Designing a minibinder against a Flavobacterium SnoaL-like domain-containing protein

Our target was a SnoaL-like domain-containing protein from Flavobacterium, with this sequence: MKTKILILFLSISLNLLSQNNTDNYKIMLDSAIIINLNRSYDHYNQELKKDIKTDNWKSYISEYSNRLENIYLIDNSYNPFYLNKNKQDLYNFKNVDLYKKKNKKLLKKGINAWKISSNLDNNKLTITIIDFLITFNNGKYNFANGGGSTTIFEYNCNKMSWELIDSIINGI

The starting design was a minibinder of 63 residues: MMERLRLTLEKYEEFKKKGKEYAEKKGFPEYDYPFFADPADDGEGVYVFLPKKMAKDLDFDFD

A model of the two together, with the target as the first chain:
């Protein structure tokens, strides 16, 4: 009697929690990307504040700005990564299939790609972004690691929500 | 991808309200608002950063 009702109620609750975790997971992945973008623009801002006038510095600033306008997103399997639609429509991150023939010319020039990976361990989600320079030359791919970030979320059982705990810069 | 705009302190307070409304309508949680700011070194302005599309969508006079 009540045992059958309890089992059904628990099943419905578990489905809802699973759906919420999936939604939260994607939200946190996308947030880690945006946090890393904001940090990159803050660095750009701090460089602009120096107001250095040499030609080398101006070229450096122009190149840095161009890189920020041309960030590609890839997942841990090196497939194109897309933000949720509300963010994808708002931000202009680029997407590419690295293994399509038509993209080989682009890759000969090279692209800056952020590779997003994550590790969920109990209540802690760790999101790693590696900033790659990806080139294709002489039939070979090269993935040069340019640093990145680690962003950490933790589930707070008292608040029943995920919280941003930390976001740090990873050196090479 | 993002605009860098300098606002007066007064315009920045107005921007924060409009930016918050925009972000909430789009479903962004507070820790994920699509804008941030850095005070200017002279203490009289604020540099704001927001997506170029948000700058166009937002009913706000940045001048």

All the structures and binding effects that follow were predicted by a model, and none was measured in an experiment.

We begin with Tyr47Glu, in the binder's third strand, which left predicted affinity about where it was. The tyrosine had rested against target Lys49. The glutamate formed a salt bridge with that lysine and a hydrogen bond to target Asn45, while binder Asp38 lost its own bond to Asn45. The exchange appeared to be roughly even, and the starting design remained the current lead.

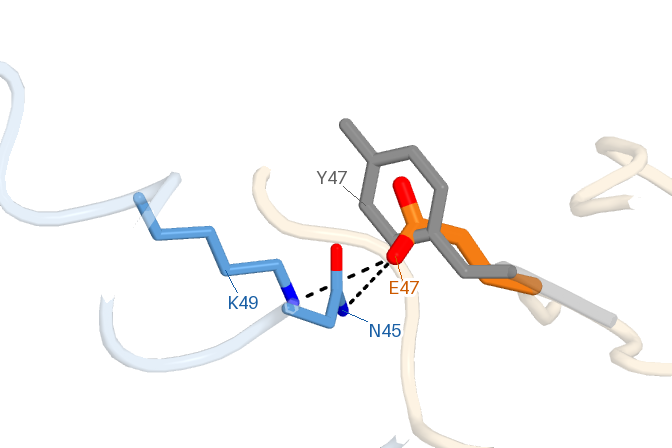
Tyr47Glu, with the old side chain in gray, the new one in orange, and target Asn45 and Lys49 in blue. Each close-up shows one of several predicted models, with close polar atoms joined by dashes; only those that persist from model to model count as bonds in the text.

Phe28Gln, in a binder loop, gave a far poorer predicted binder. The phenylalanine had nestled against target Asn86, Lys87 and Leu90, and with glutamine there, the binder could not be placed reliably on the target. A polar amide was probably a poor substitute for a ring covering leucine and the hydrocarbon part of lysine.

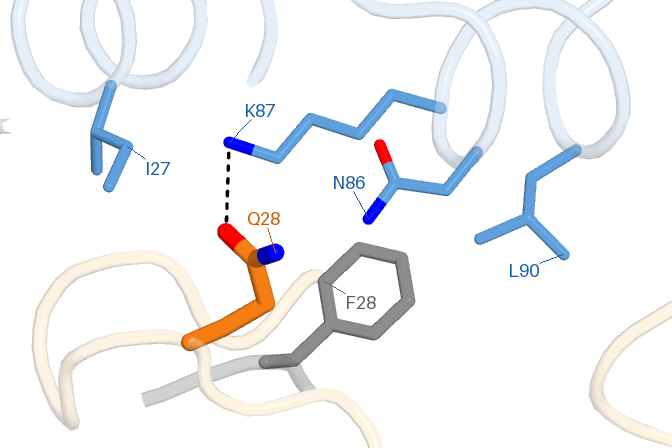
Phe28Gln, shown with target Ile27, Asn86, Lys87 and Leu90.

Met2His, in the first strand, was predicted to be harmless. Like methionine, histidine lay against target Leu37 and Tyr41 and made a backbone hydrogen bond to Tyr41. It also reached target Tyr91 and hydrogen-bonded to target Asn38. Those additions brought no clear advantage, and the change was not kept.

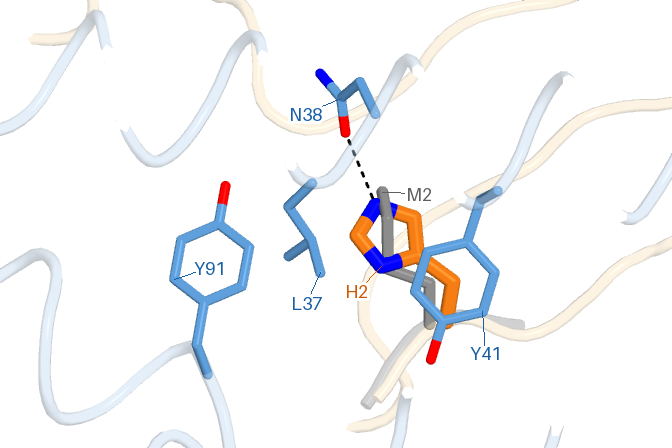
Met2His beside target Leu37, Asn38, Tyr41 and Tyr91.

With Pro34Glu, in the loop before the second strand, the modelled interaction got much weaker. Proline had touched target Leu90, whereas glutamate found no lasting partner. The lost contact may have mattered, but proline also restricts the backbone, so the cost could have come from a change in the loop's shape.

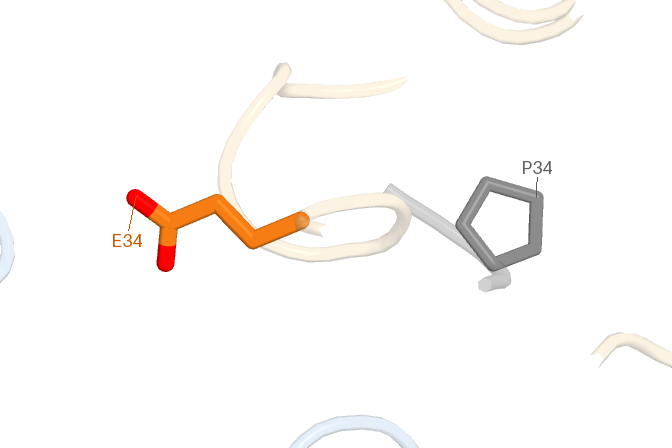
Pro34Glu, with the old binder laid onto the new pose and no target residue near enough to draw.

Phe49Tyr added a hydroxyl to a ring in the third strand, and predicted affinity decreased sharply. Both rings sat against target Tyr41 and Asn45, and tyrosine even added a hydrogen bond to Asn45, so the contacts did not explain the drop. Perhaps the hydroxyl cost more to accommodate and strip of water than its bond repaid.

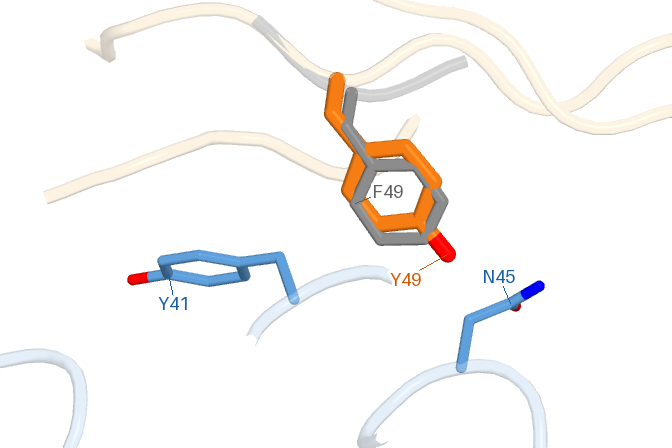
Phe49Tyr with target Tyr41 and Asn45.

Back at binder position 28, the Phe28Arg mutant was expected to be a much weaker binder. Where the ring had met target Asn86, Lys87 and Leu90, arginine yielded no dependable arrangement of the complex. A positive charge near Lys87 may have hurt, but neutral glutamine had also fared badly, which pointed to the missing hydrophobic ring as the shared cause.

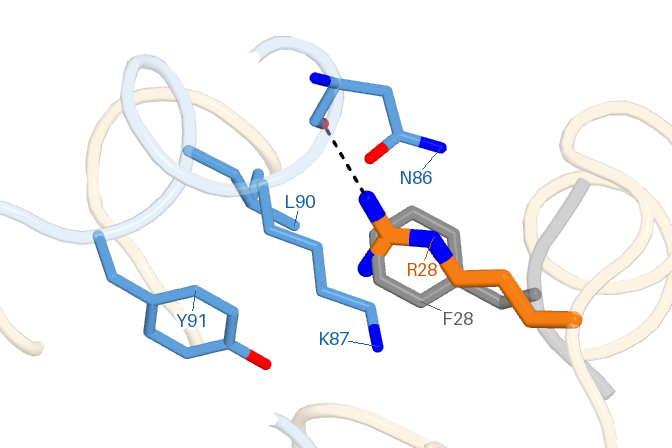
Phe28Arg alongside target Asn86, Lys87, Leu90 and Tyr91.

Lys53Tyr, in the second helix, was predicted to be very harmful. The lysine had leaned on target Leu90, presumably through its flexible hydrocarbon chain. A broad, stiff ring may not have fitted the same space, although the mutant's placement was too uncertain to tell.

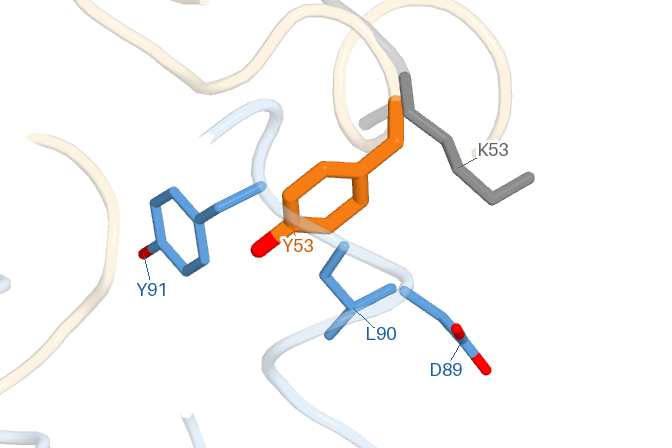
Lys53Tyr with target Asp89, Leu90 and Tyr91.

Tyr47Ser, in the third strand, made a poorer predicted binder. The tyrosine's contact with target Lys49 disappeared, and the short serine held on to nothing on the target. Since glutamate had been tolerated here, the position seemed to need enough reach to engage the lysine, whether by packing or by charge.

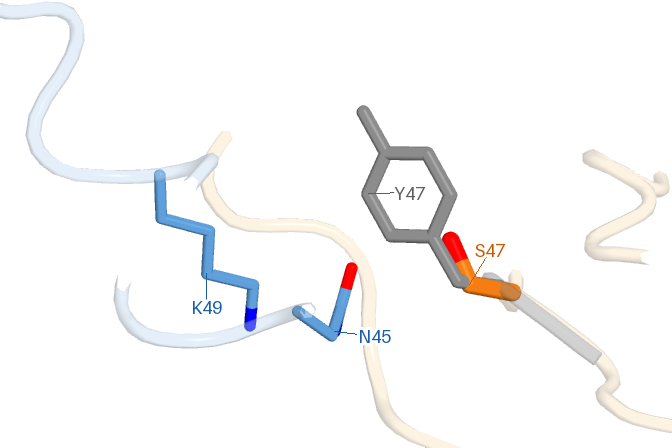
Tyr47Ser, shown with target Asn45 and Lys49.

With Phe49Ile, on the same strand, the modelled interaction was about as strong as before. Isoleucine took over the ring's contacts with target Tyr41 and Asn45, suggesting that a sizeable nonpolar side chain was enough and need not be aromatic. The starting design stayed the current lead.

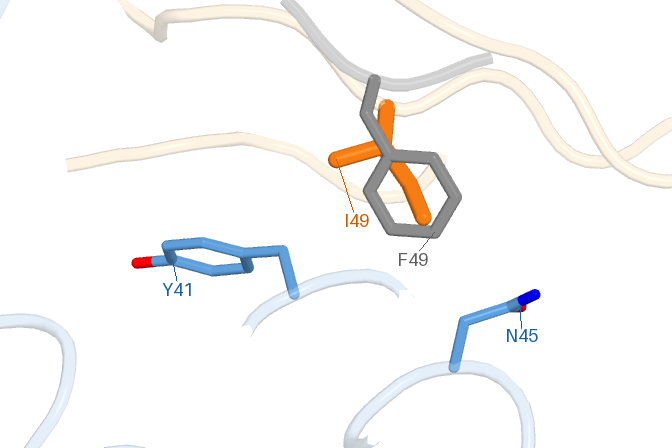
Phe49Ile beside target Tyr41 and Asn45.

Tyr22Val, in the first helix, brought a large decrease in predicted affinity. The tyrosine had reached target Leu90, and the mutant had no convincing bound structure. Valine is shorter and less suited to helices, so it may have both uncovered the leucine and unsettled the binder's fold.

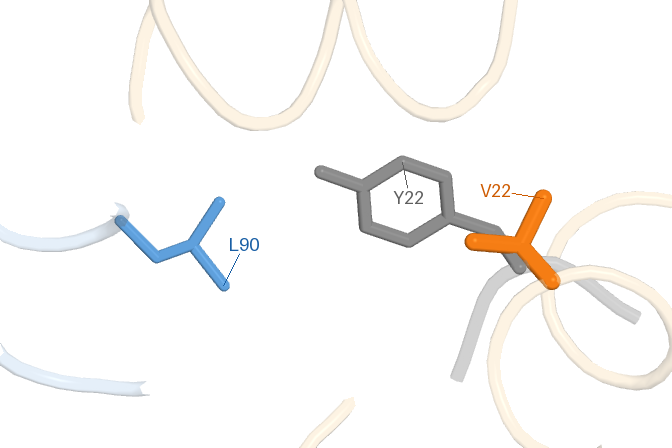
Tyr22Val with target Leu90, the mutant laid onto the earlier design's pose.

Lys26Glu reversed a charge farther along that helix and was predicted to be neutral. Either residue hydrogen-bonded to target Asn86 through its backbone, which probably explained why the side chain mattered little. This mutant also lost the contact between binder Pro34 and target Leu90, hinting that Pro34Glu had cost something beyond that contact. The change was not carried forward.

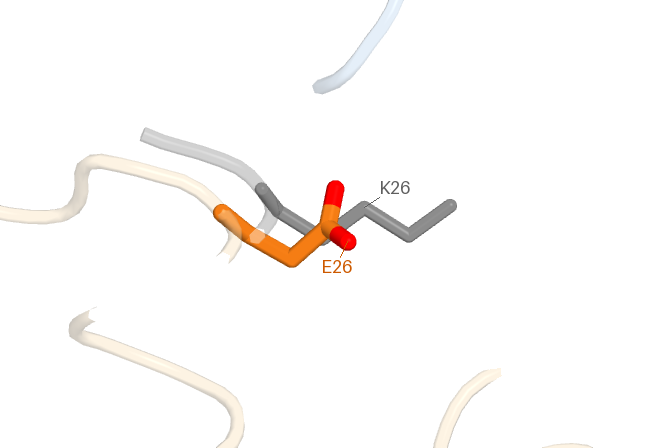
Lys26Glu, with no target residue close enough to be drawn.

Phe49Lys, in the third strand, was expected to bind far more weakly. Lysine gave up the packing against target Tyr41 and Asn45 for a hydrogen bond to target Asn38 and a salt bridge with target Asp42. Binder Arg4 and Asp38 also lost their hydrogen bonds to Asn45, and Arg4 came near the like charge of target Lys49. Taken with the tyrosine and isoleucine mutants, this suggested a site that preferred a wholly nonpolar side chain, even with polar partners in reach.

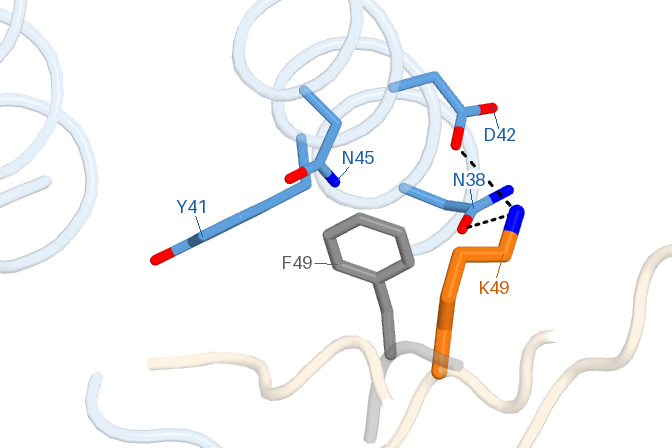
Phe49Lys among target Asn38, Tyr41, Asp42 and Asn45.

Asp41Ile, in the loop between the second and third strands, made little difference to predicted affinity. The aspartate's salt bridge with target Lys49 was gone, but isoleucine still lay against the lysine. The bridge may have been dispensable because binder Asp38 also paired with that charge. The current lead was unchanged.

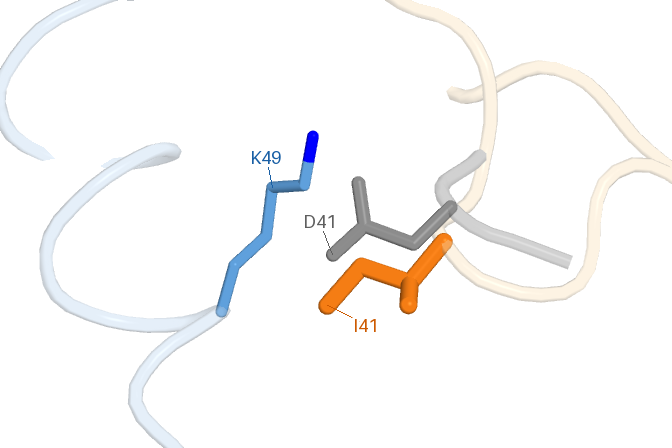
Asp41Ile next to target Lys49.

With Leu9Lys, in the first helix, predicted affinity increased, and this mutant became the current lead. Neither leucine nor lysine made a sustained contact with the target. Elsewhere, binder Phe28 picked up target Ile34 and Tyr91, binder Pro29 met target Ile27, and binder Asp32 lost its salt bridge to target Lys87. Each of those shifts had also appeared in mutants that did not improve, so the contacts left the gain unexplained. An indirect effect on the helix or the binder's overall charge was possible.

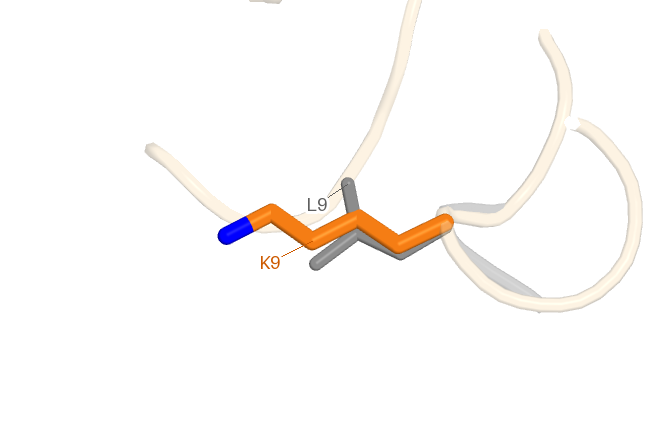
Leu9Lys, with no target residue near enough to show.

Asp32Ala, a loop change made on top of Leu9Lys, gave a better predicted binder. In the current lead, the aspartate had hydrogen-bonded to target Ser31 and sat against Ser31, Ile34 and Ile35. Alanine kept the packing with Ser31 and Ile35, and binder Gly27 gained a backbone hydrogen bond to target Lys87. Removing a charge from beside the isoleucines was plausibly worth more than the lost bond to serine. This double mutant became the current lead.

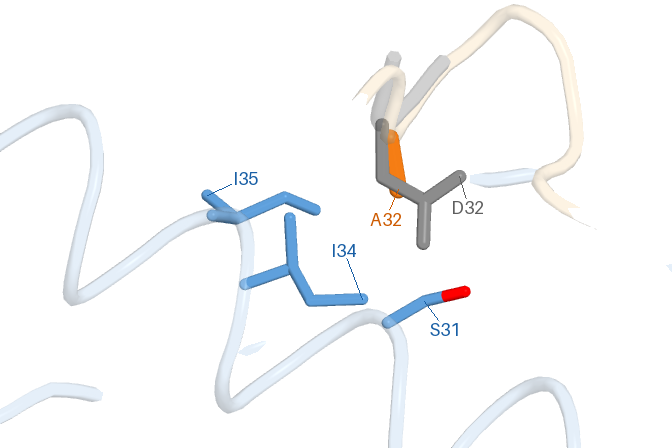
Asp32Ala with target Ser31, Ile34 and Ile35.

Asp38Glu, in the second strand of that lead, left the modelled interaction essentially unchanged. Both acids bridged to target Lys49, hydrogen-bonded to target Asn45 and sat near the like charge of target Asp42. Glutamate added a bond to target Gln46, but binder Pro39, Phe49 and Lys52 lost their contacts with target Lys49, Tyr41 and Glu69, respectively. Gains and losses may have cancelled, and the change was not kept.

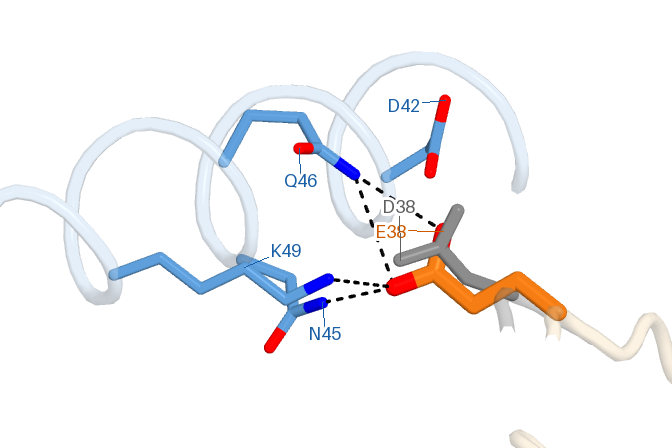
Asp38Glu alongside target Asp42, Asn45, Gln46 and Lys49.

The best design overall therefore carried Leu9Lys and Asp32Ala. It had a confidently modelled interface and was expected to be a far stronger binder than the starting design. This was its sequence: MMERLRLTKEKYEEFKKKGKEYAEKKGFPEYAYPFFADPADDGEGVYVFLPKKMAKDLDFDFD

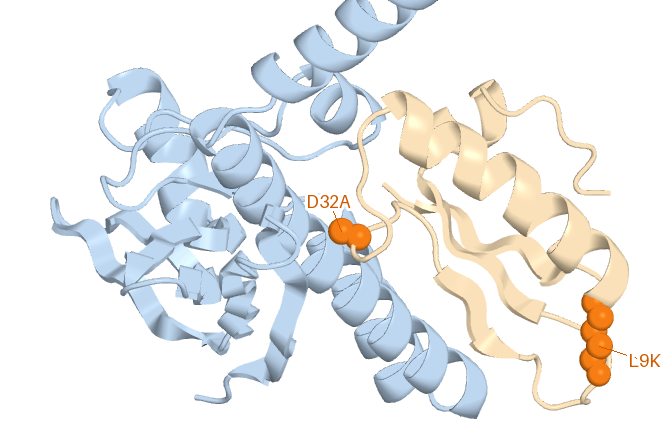
The whole final complex, with the target in pale blue, the binder in pale orange, and the side chains from Leu9Lys and Asp32Ala as orange spheres.

So what did this target want from a binder? The predictions favored hydrophobic cover around target Leu90 and Tyr91, supplied by binder Tyr22, Phe28, Pro51 and the chain of Lys53. They also favored nonpolar packing along the target helix bearing Tyr41, where binder Met1, Met2, Phe36 and Phe49 sat, although histidine served at position 2 and isoleucine at 49. Beside target Ser31 and Ile35, a small uncharged alanine at binder position 32 did better than aspartate. Away from the interface, lysine was preferred to leucine at position 9.

The polar region around target Lys49 was more forgiving in the predictions, accepting either acid at binder position 38, aspartate or isoleucine at 41, and tyrosine or glutamate at 47. The changes they argued against were polar or charged replacements for binder Phe28 and Phe49, short side chains at 22 and 47, glutamate in place of Pro34, and tyrosine at 53. On the whole, they favored preserving the nonpolar packing over adding hydrogen bonds or salt bridges.